Q: The target is the nucleoid-associated protein GJW-30_1_04143 from Alphaproteobacteria: MNIMDMMKQAAQLKSKMEEMQASLEHIEVSGLAGGGLVTVTLNGKMELKGISVDASLLKPEEKEIVEDLIVAAHADARRKSEAVMAEKTKELTGGLPLPPGFKL

The starting binder is a nanobody: QVQLVESGGGLVQPGGSLRLSCVASGFTSILSAIKYYGWFRQAPGKEREGLSLIRKASDSITSYSDSVKGRFTISRDNAKNTVYLQMNSLKPEDTAVYYCVAFASLSGTLKEYWGQGTQVTVSS

Predicted structure:
Amino acid sequence: MNIMDMMKQAAQLKSKMEEMQASLEHIEVSGLAGGGLVTVTLNGKMELKGISVDASLLKPEEKEIVEDLIVAAHADARRKSEAVMAEKTKELTGGLPLPPGFKL
Amino acid sequence: QVQLVESGGGLVQPGGSLRLSCVASGFTSILSAIKYYGWFRQAPGKEREGLSLIRKASDSITSYSDSVKGRFTISRDNAKNTVYLQMNSLKPEDTAVYYCVAFASLSGTLKEYWGQGTQVTVSS
């Protein structure tokens, strides 16, 4: 493979990755904590789209556990969103690692 | 590792009572990091349902699901690393596998450690 062919392939990959990044806000992933009592939803850009807290936790004395479970559900949502992104990147690259200097 | 073992399940008539126990054992570093205990249940063909949570550090009683409120009471004995569920006025709808859970503050988040469950059957 010559230098010109490598530059064309890198440009095509870059274009496909830019298209994927532009679509990320439309992908939503939910993380759970407390056996489902708290749910956090992120989009593919890692923007927080929603928090659901079971009504049984909505008391002043439950403030600390609600906060703890939100943090845990957010961590779960991040792991799931990162897994979705890794799978989509794998589909774009055919399972090969990203070239040096590429960022998602 | 931390292991949770439930006991006290069994067959009971409607209107009866049972007391479940759950003992947490294992690495002291994880046991000392426990902030909350909880009870959940899962009936055949249904999703797991949260029943109640309790703080390890105080006697604050957390929420109860509407289906068990007023009938079930959560408590704990920190010296024994044990959490309890007192179940009164049992109904056939309470038939399920009951799980205890410990929530430990590790690595900046809560890690969940689940027991294997104990069967409760309320037979009319």

Where does it sit?

A: Along the target helix bearing Glu64, Ile65, Asp68, Leu69 and Ala72, and over the neighboring loops around Gly34 and Glu62. Numbering is sequential along each chain, with no antibody scheme. Every structure and effect on binding here is computed, not measured. Each variant is compared with the parent, the best design so far, and only improvements carry forward.

Q: Up, down, or flat: binding with histidine in place of Lys35 and methionine in place of Tyr36?

A: Far down, in the prediction. In the parent's CDR1, Lys35 forms salt bridges with target Glu64 and Asp68, while Tyr36 rests against target Ile65 and Asp68 and hydrogen-bonds to both. The variant has no reliable pose, plausibly because it gives up both a full charge and a hydroxyl.

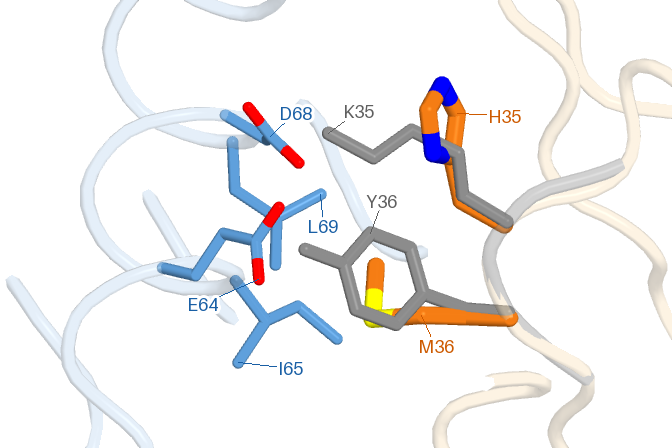
Binder His35 and Met36 laid onto the parent's pose near target Glu64, Ile65 and Asp68, with old side chains gray, new ones orange and target residues blue. These views use one predicted model apiece and draw its polar contacts as dashes; the text counts only contacts that most of the models share.

Q: Do isoleucine in place of Tyr36 and alanine in place of Ile61 push affinity up or down?

A: Predicted affinity drops sharply, and the binder's placement becomes uncertain. Its Ile61, in CDR2, only grazes target Glu61 and Glu62, so losing the tyrosine's ring and hydrogen bonds seems the likelier cause.

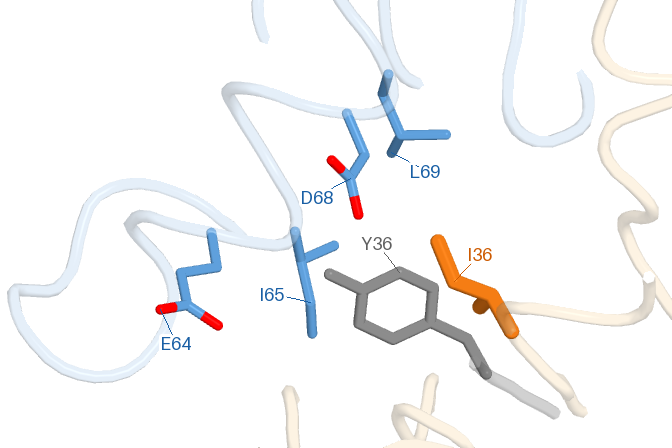
Isoleucine in place of Tyr36, beside target Ile65 and Asp68.

Q: Does the variant with aspartate in place of Thr62 and asparagine in place of Leu110 enhance binding?

A: No, it greatly reduces predicted binding and leaves no dependable pose. Binder Thr62 brushes target Glu62, which could repel an aspartate. Leu110, in CDR3, lies against target Asp68, and asparagine offers less nonpolar surface for that contact.

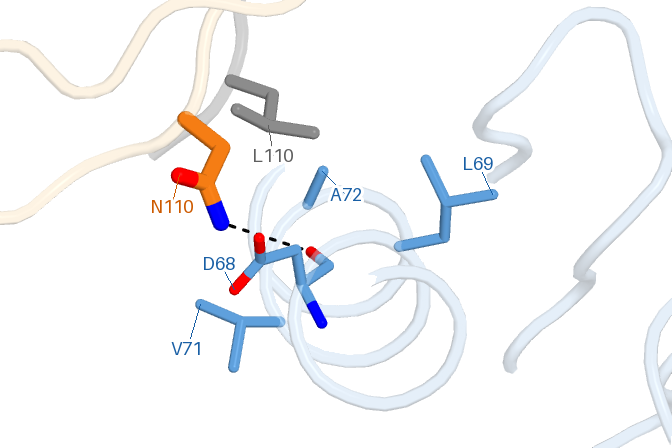
Asparagine in place of Leu110, near target Asp68, Leu69 and Ala72.

Q: Do phenylalanine in place of Tyr36 and asparagine in place of Arg55 improve complementarity?

A: No, modelled binding worsens greatly, with no clear docking position. Phenylalanine keeps the ring but lacks the hydroxyl that bonds to target Asp68, and asparagine cannot reproduce the arginine's salt bridge to target Glu64. Either loss could matter.

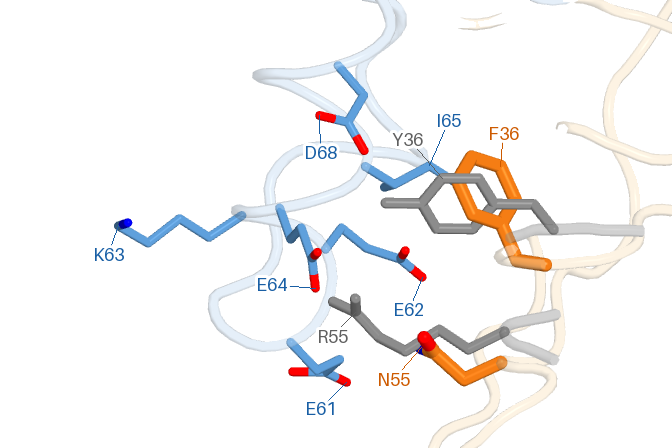
Binder Phe36 and Asn55, near target Glu64, Ile65 and Asp68.

Q: How does a variant with alanine in place of Lys35 and phenylalanine in place of Tyr36 rank against the parent?

A: Far below it in predicted binding. No trustworthy pose emerges, but both mutations remove polar partners of target Asp68, suggesting that this carboxylate anchors CDR1.

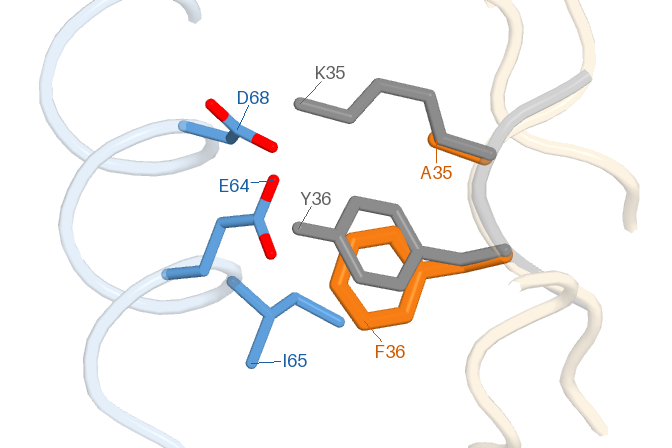
Binder Ala35 and Phe36 laid onto the parent's pose, with target Glu64, Ile65 and Asp68.

Q: Up, down, or flat with asparagine in place of Tyr36 and isoleucine in place of Glu112?

A: Steeply down, as computed, with the pose unresolved. Asparagine can hydrogen-bond but is probably too short to stand in for tyrosine. Binder Glu112 bonds to the backbone of target Gly34, which an isoleucine side chain cannot do.

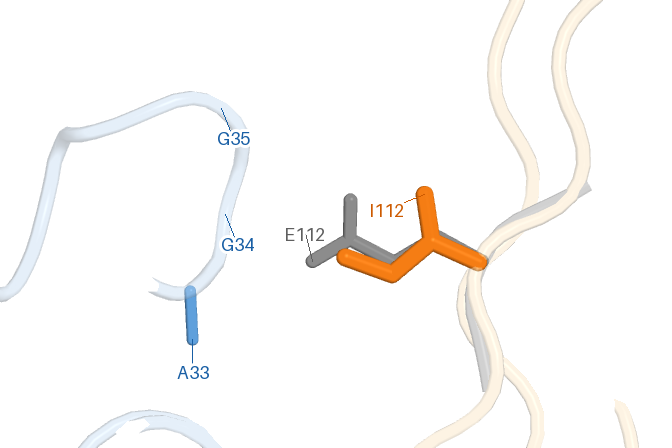
Isoleucine in place of Glu112, laid onto the parent's pose by target Ala33, Gly34 and Gly35.

Q: Which way does affinity move with tyrosine in place of Lys35 and serine in place of Phe103?

A: It is predicted to fall a long way, and the binder finds no convincing position. Tyrosine lacks the charge that pairs with target Glu64 and Asp68, and serine probably leaves a gap where the phenylalanine covers target Gly34.

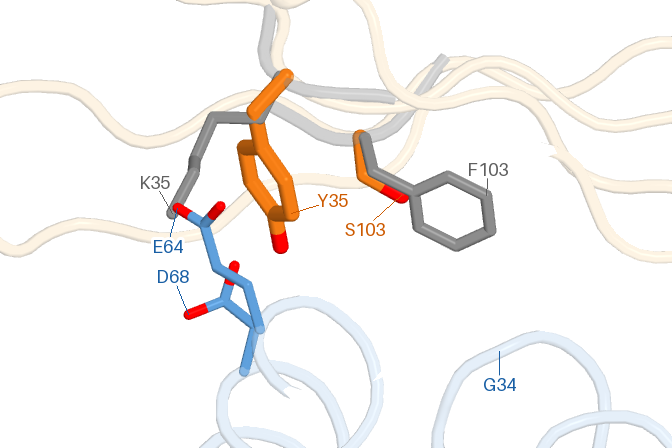
Binder Tyr35 and Ser103 laid onto the parent's pose, with target Gly34, Glu64 and Asp68.

Q: Do arginine in place of Thr109 and phenylalanine in place of Leu110 enhance binding?

A: No, they reduce expected binding. In the parent, Thr109 skims target Val71, Ala72 and Ala75, and Leu110 meets target Asp68. Bulkier residues may crowd the helix, though the pose is too uncertain to tell.

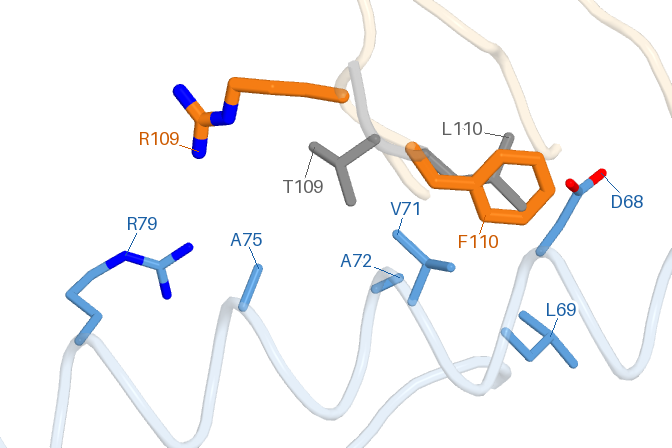
Binder Arg109 and Phe110, near target Asp68, Val71, Ala72 and Ala75.

Q: Is the fit better with arginine in place of Thr62 and methionine in place of Ser105?

A: Yes, predicted binding improves, and this becomes the parent. Binder Arg62 holds no lasting contact, while Met105 just reaches target Asp68, where serine had no stable partner. Binder Lys35 also gains packing against target Glu64, and binder Leu110 against target Leu69. The benefit may be indirect, since the mutated residues' own contacts explain little.

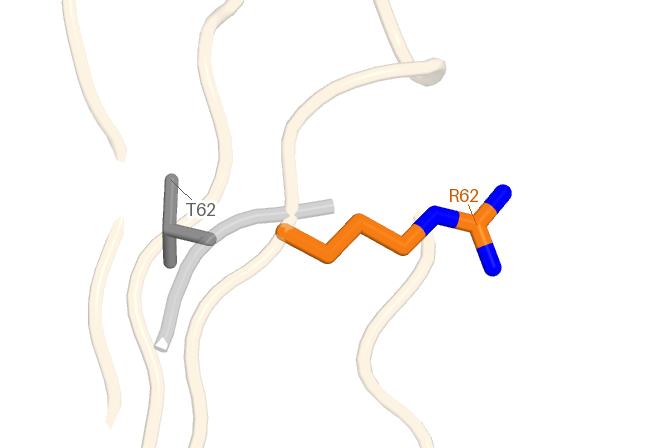
Arginine in place of Thr62, with the old binder laid onto the new pose.

Q: Where does a variant with phenylalanine in place of both Tyr36 and Leu53 rank?

A: Far below the parent in the prediction, without a credible pose. The hydroxyl serving target Asp68 is gone again, and a rigid ring may fit poorly where the CDR2 leucine nestles against target Ile65.

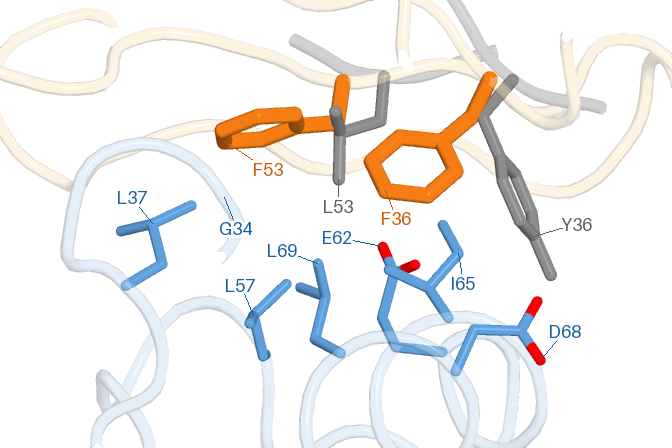
Binder Phe36 and Phe53, near target Leu37, Ile65 and Asp68.

Q: Up, down, or flat with aspartate in place of Ala57 and proline in place of Ile61?

A: About flat, as modelled, so the parent stays. Binder position 57 has no persistent contact either way, and proline gives up only a glancing touch on target Glu61. Both positions seem peripheral.

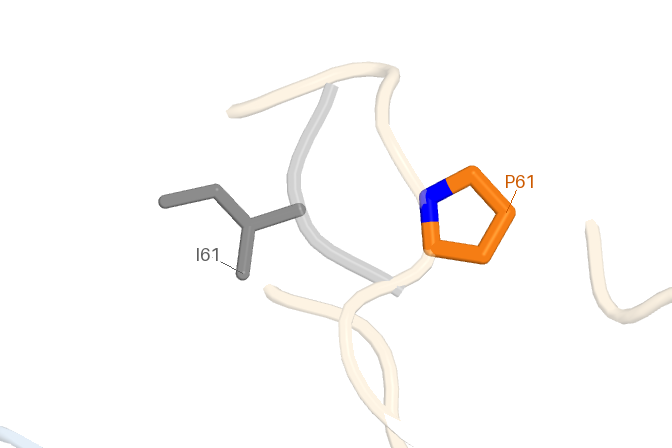
Proline in place of Ile61, with the old binder laid onto the new pose.

Q: Do methionine in place of Phe103 and valine in place of Thr109 push affinity up or down?

A: Up, by prediction, and both carry forward. Binder Val109 packs against target Ala72, which threonine only skimmed, and trading a hydroxyl for a methyl plausibly suits this nonpolar patch. Binder Met103 keeps the ring's contact with target Leu69 but not Gly34. Elsewhere, binder Met105 settles onto target Asp68, and binder Ser63 loses packing with target Glu62. Neither mutation can take sole credit.

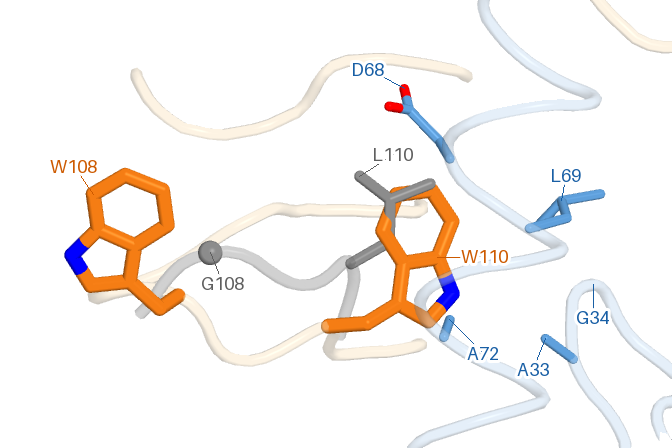
Binder Trp108 and Trp110, near target Gly34, Asp68, Leu69 and Ala72.



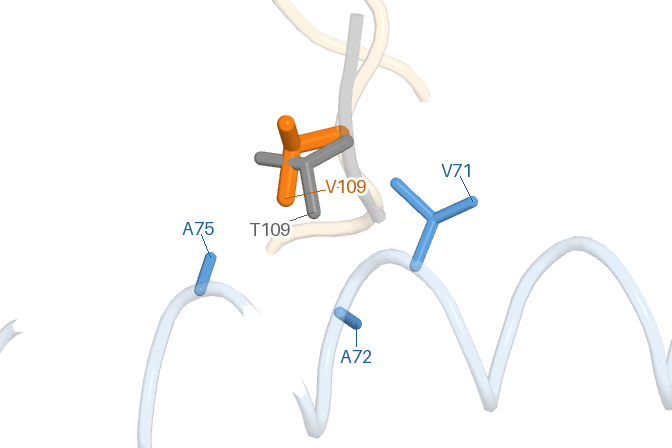
Valine in place of Thr109, facing target Val71, Ala72 and Ala75.

Q: One step earlier, on the parent that still has Phe103 and Thr109, does tryptophan in place of both Gly108 and Leu110 enhance binding?

A: No, it severely reduces computed binding, so neither is kept. Binder Gly108 lies close to target Val71, and Leu110 fits against target Asp68 and Leu69. Two indole rings may not have room, though there is no firm pose to confirm that.

Q: On the parent with Met103 and Val109, do proline in place of Ile61 and threonine in place of Arg62 improve complementarity?

A: Yes, modelled binding improves, making this the parent. The restored Thr62 packs against target Leu57 and Glu62, where arginine had no stable partner. Proline trades packing on target Glu61 for a light touch on Glu62. Binder Arg55 moves its salt bridge from target Glu64 to Glu62 and bonds to the backbone of target Glu61. Proline may shape CDR2 to seat the threonine, since it brought no gain in the earlier variant with Asp57 and Arg62.

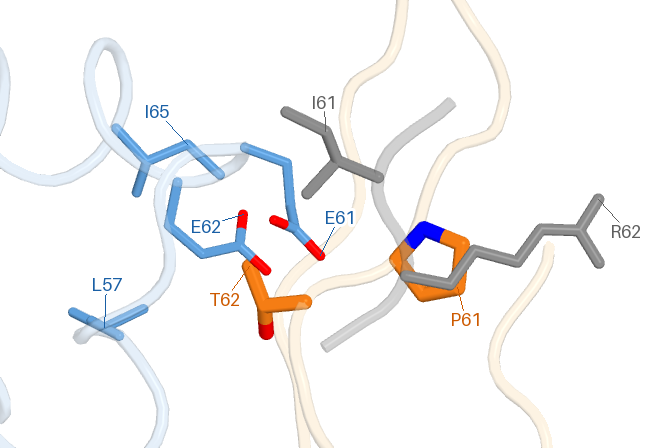
Binder Pro61 and Thr62, near target Leu57, Glu61 and Glu62.

Q: How does a variant with lysine in place of Leu53 and isoleucine in place of Val109 rank?

A: Below the parent in predicted binding. Isoleucine reaches target Ala75 as well as Ala72. Lysine keeps target Ile65 but exchanges Leu37 for Leu57, while binder Thr62 loses its packing and Arg55 returns to target Glu64. A charge among these nonpolar residues may be what unsettles CDR2.

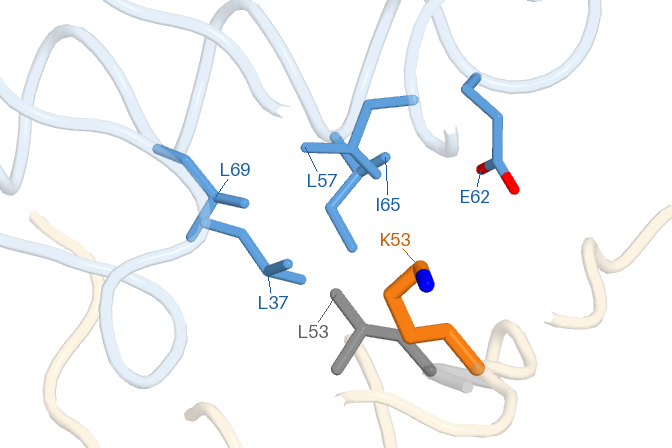
Lysine in place of Leu53, among target Leu37, Leu57 and Ile65.

Q: Up, down, or flat with leucine in place of Thr62 and glycine in place of Met103?

A: Far down, computationally, with no settled pose. In this parent, Met103 covers target Gly34 and Leu69, so glycine would probably leave a cavity and loosen CDR3. Leucine may also be too large for the threonine's spot by target Leu57 and Glu62.

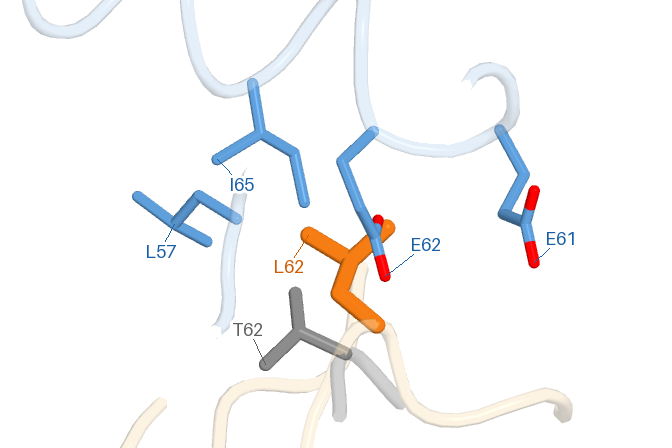
Leucine in place of Thr62, laid onto the parent's pose near target Leu57 and Glu62.

Q: Which way do histidine in place of Tyr36 and arginine in place of Met103 push affinity?

A: Strongly down in the prediction, leaving the binder's position in doubt. Histidine may not reach target Asp68 as tyrosine does, and arginine would bring a charge against nonpolar target Leu69.

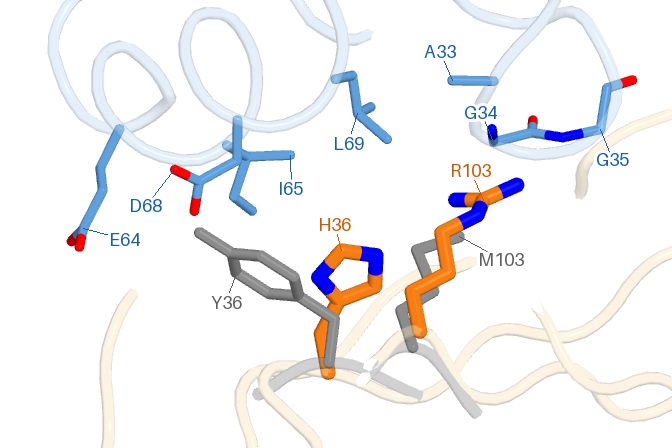
Binder His36 and Arg103 laid onto the parent's pose, with target Gly34, Ile65, Asp68 and Leu69.

Q: Does the variant with arginine in place of Lys35 and asparagine in place of Leu110 enhance binding?

A: No, it reduces predicted binding, and the pose shifts. Arginine merely grazes target Asp68, losing both of the lysine's salt bridges. Asparagine leaves target Asp68 for Ala72 and a hydrogen bond to the backbone of target Leu32. Binder Arg55 takes over target Glu64 and Asp68 but abandons Glu61 and Glu62. Positive charge alone may not suffice at binder position 35.

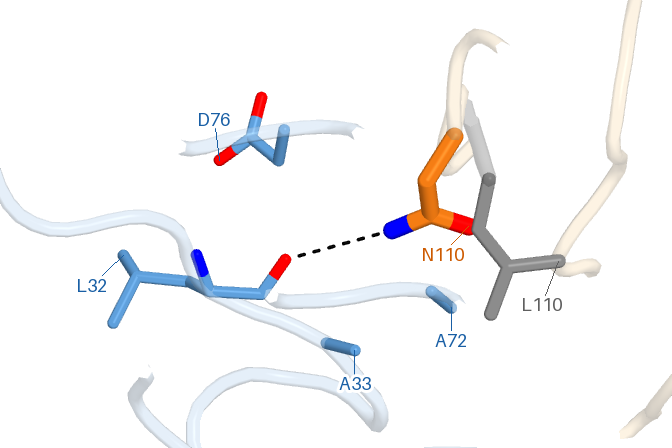
Asparagine in place of Leu110 near target Leu32 and Ala72, with the old binder laid onto the new pose.

Q: Do threonine in place of Val109 and proline in place of Lys111 improve the fit?

A: No, computed binding worsens. Threonine loses the contact with target Ala72, consistent with a nonpolar preference there. Binder position 111 makes no lasting contact either way, but proline could reshape CDR3. Binder Thr62 and Met103 also lose packing, and binder Lys69 nears the like charge of target Lys59. New contacts from binder Leu110 and Glu112 apparently do not compensate.

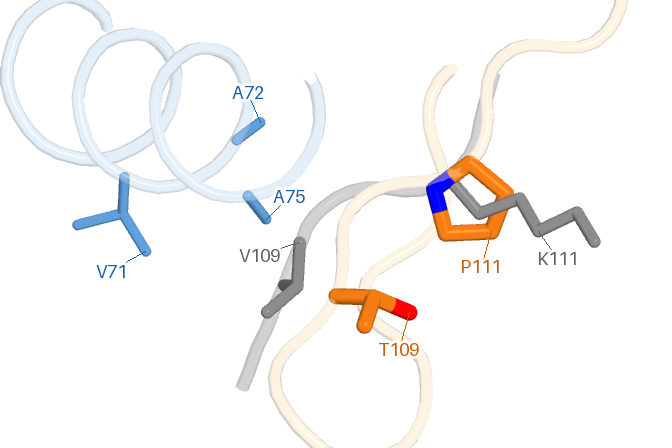
Binder Thr109 and Pro111, with target Val71, Ala72 and Ala75.

Q: Which design is best overall?

A: The one carrying Pro61, Met103, Met105 and Val109. It is predicted to bind far better than the start, with a confidently modelled interface: QVQLVESGGGLVQPGGSLRLSCVASGFTSILSAIKYYGWFRQAPGKEREGLSLIRKASDSPTSYSDSVKGRFTISRDNAKNTVYLQMNSLKPEDTAVYYCVAMAMLSGVLKEYWGQGTQVTVSS

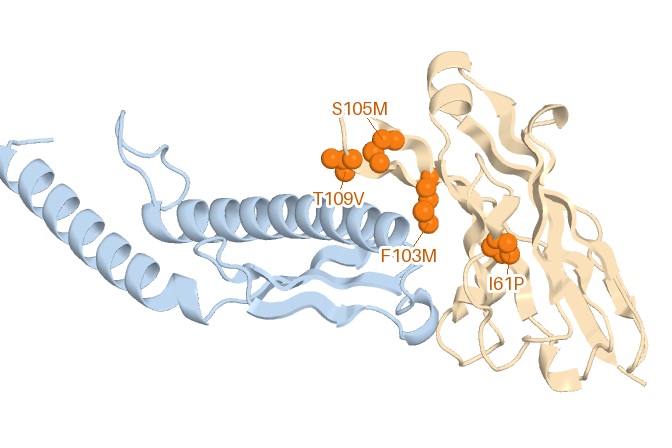
The final complex, with the target pale blue, the binder pale orange and side chains that differ from the start as orange spheres.

Q: What does this target want from a binder?

A: The predictions favor well-placed partners for its acidic residues: binder Lys35 for target Glu64 and Asp68, Tyr36 for target Asp68, and Arg55 for target Glu62. Every variant replacing Tyr36 fares far worse, though always alongside a second mutation.

Around these, they favor medium-sized nonpolar side chains: binder Leu53 on target Leu37 and Ile65, Met103 on target Gly34 and Leu69, Val109 on target Ala72, and Met105 and Leu110 against target Asp68. Binder Thr62, following Pro61, fits against target Leu57 and Glu62, while binder Phe40, Glu112 and Trp114 hold the target's loop at Gly34 and Gly35.

They argue against stripping polar groups from CDR1, adding charge at binder positions 53 or 103, shrinking 103 to serine or glycine, and crowding the target helix with bulky residues at binder positions 108 to 110.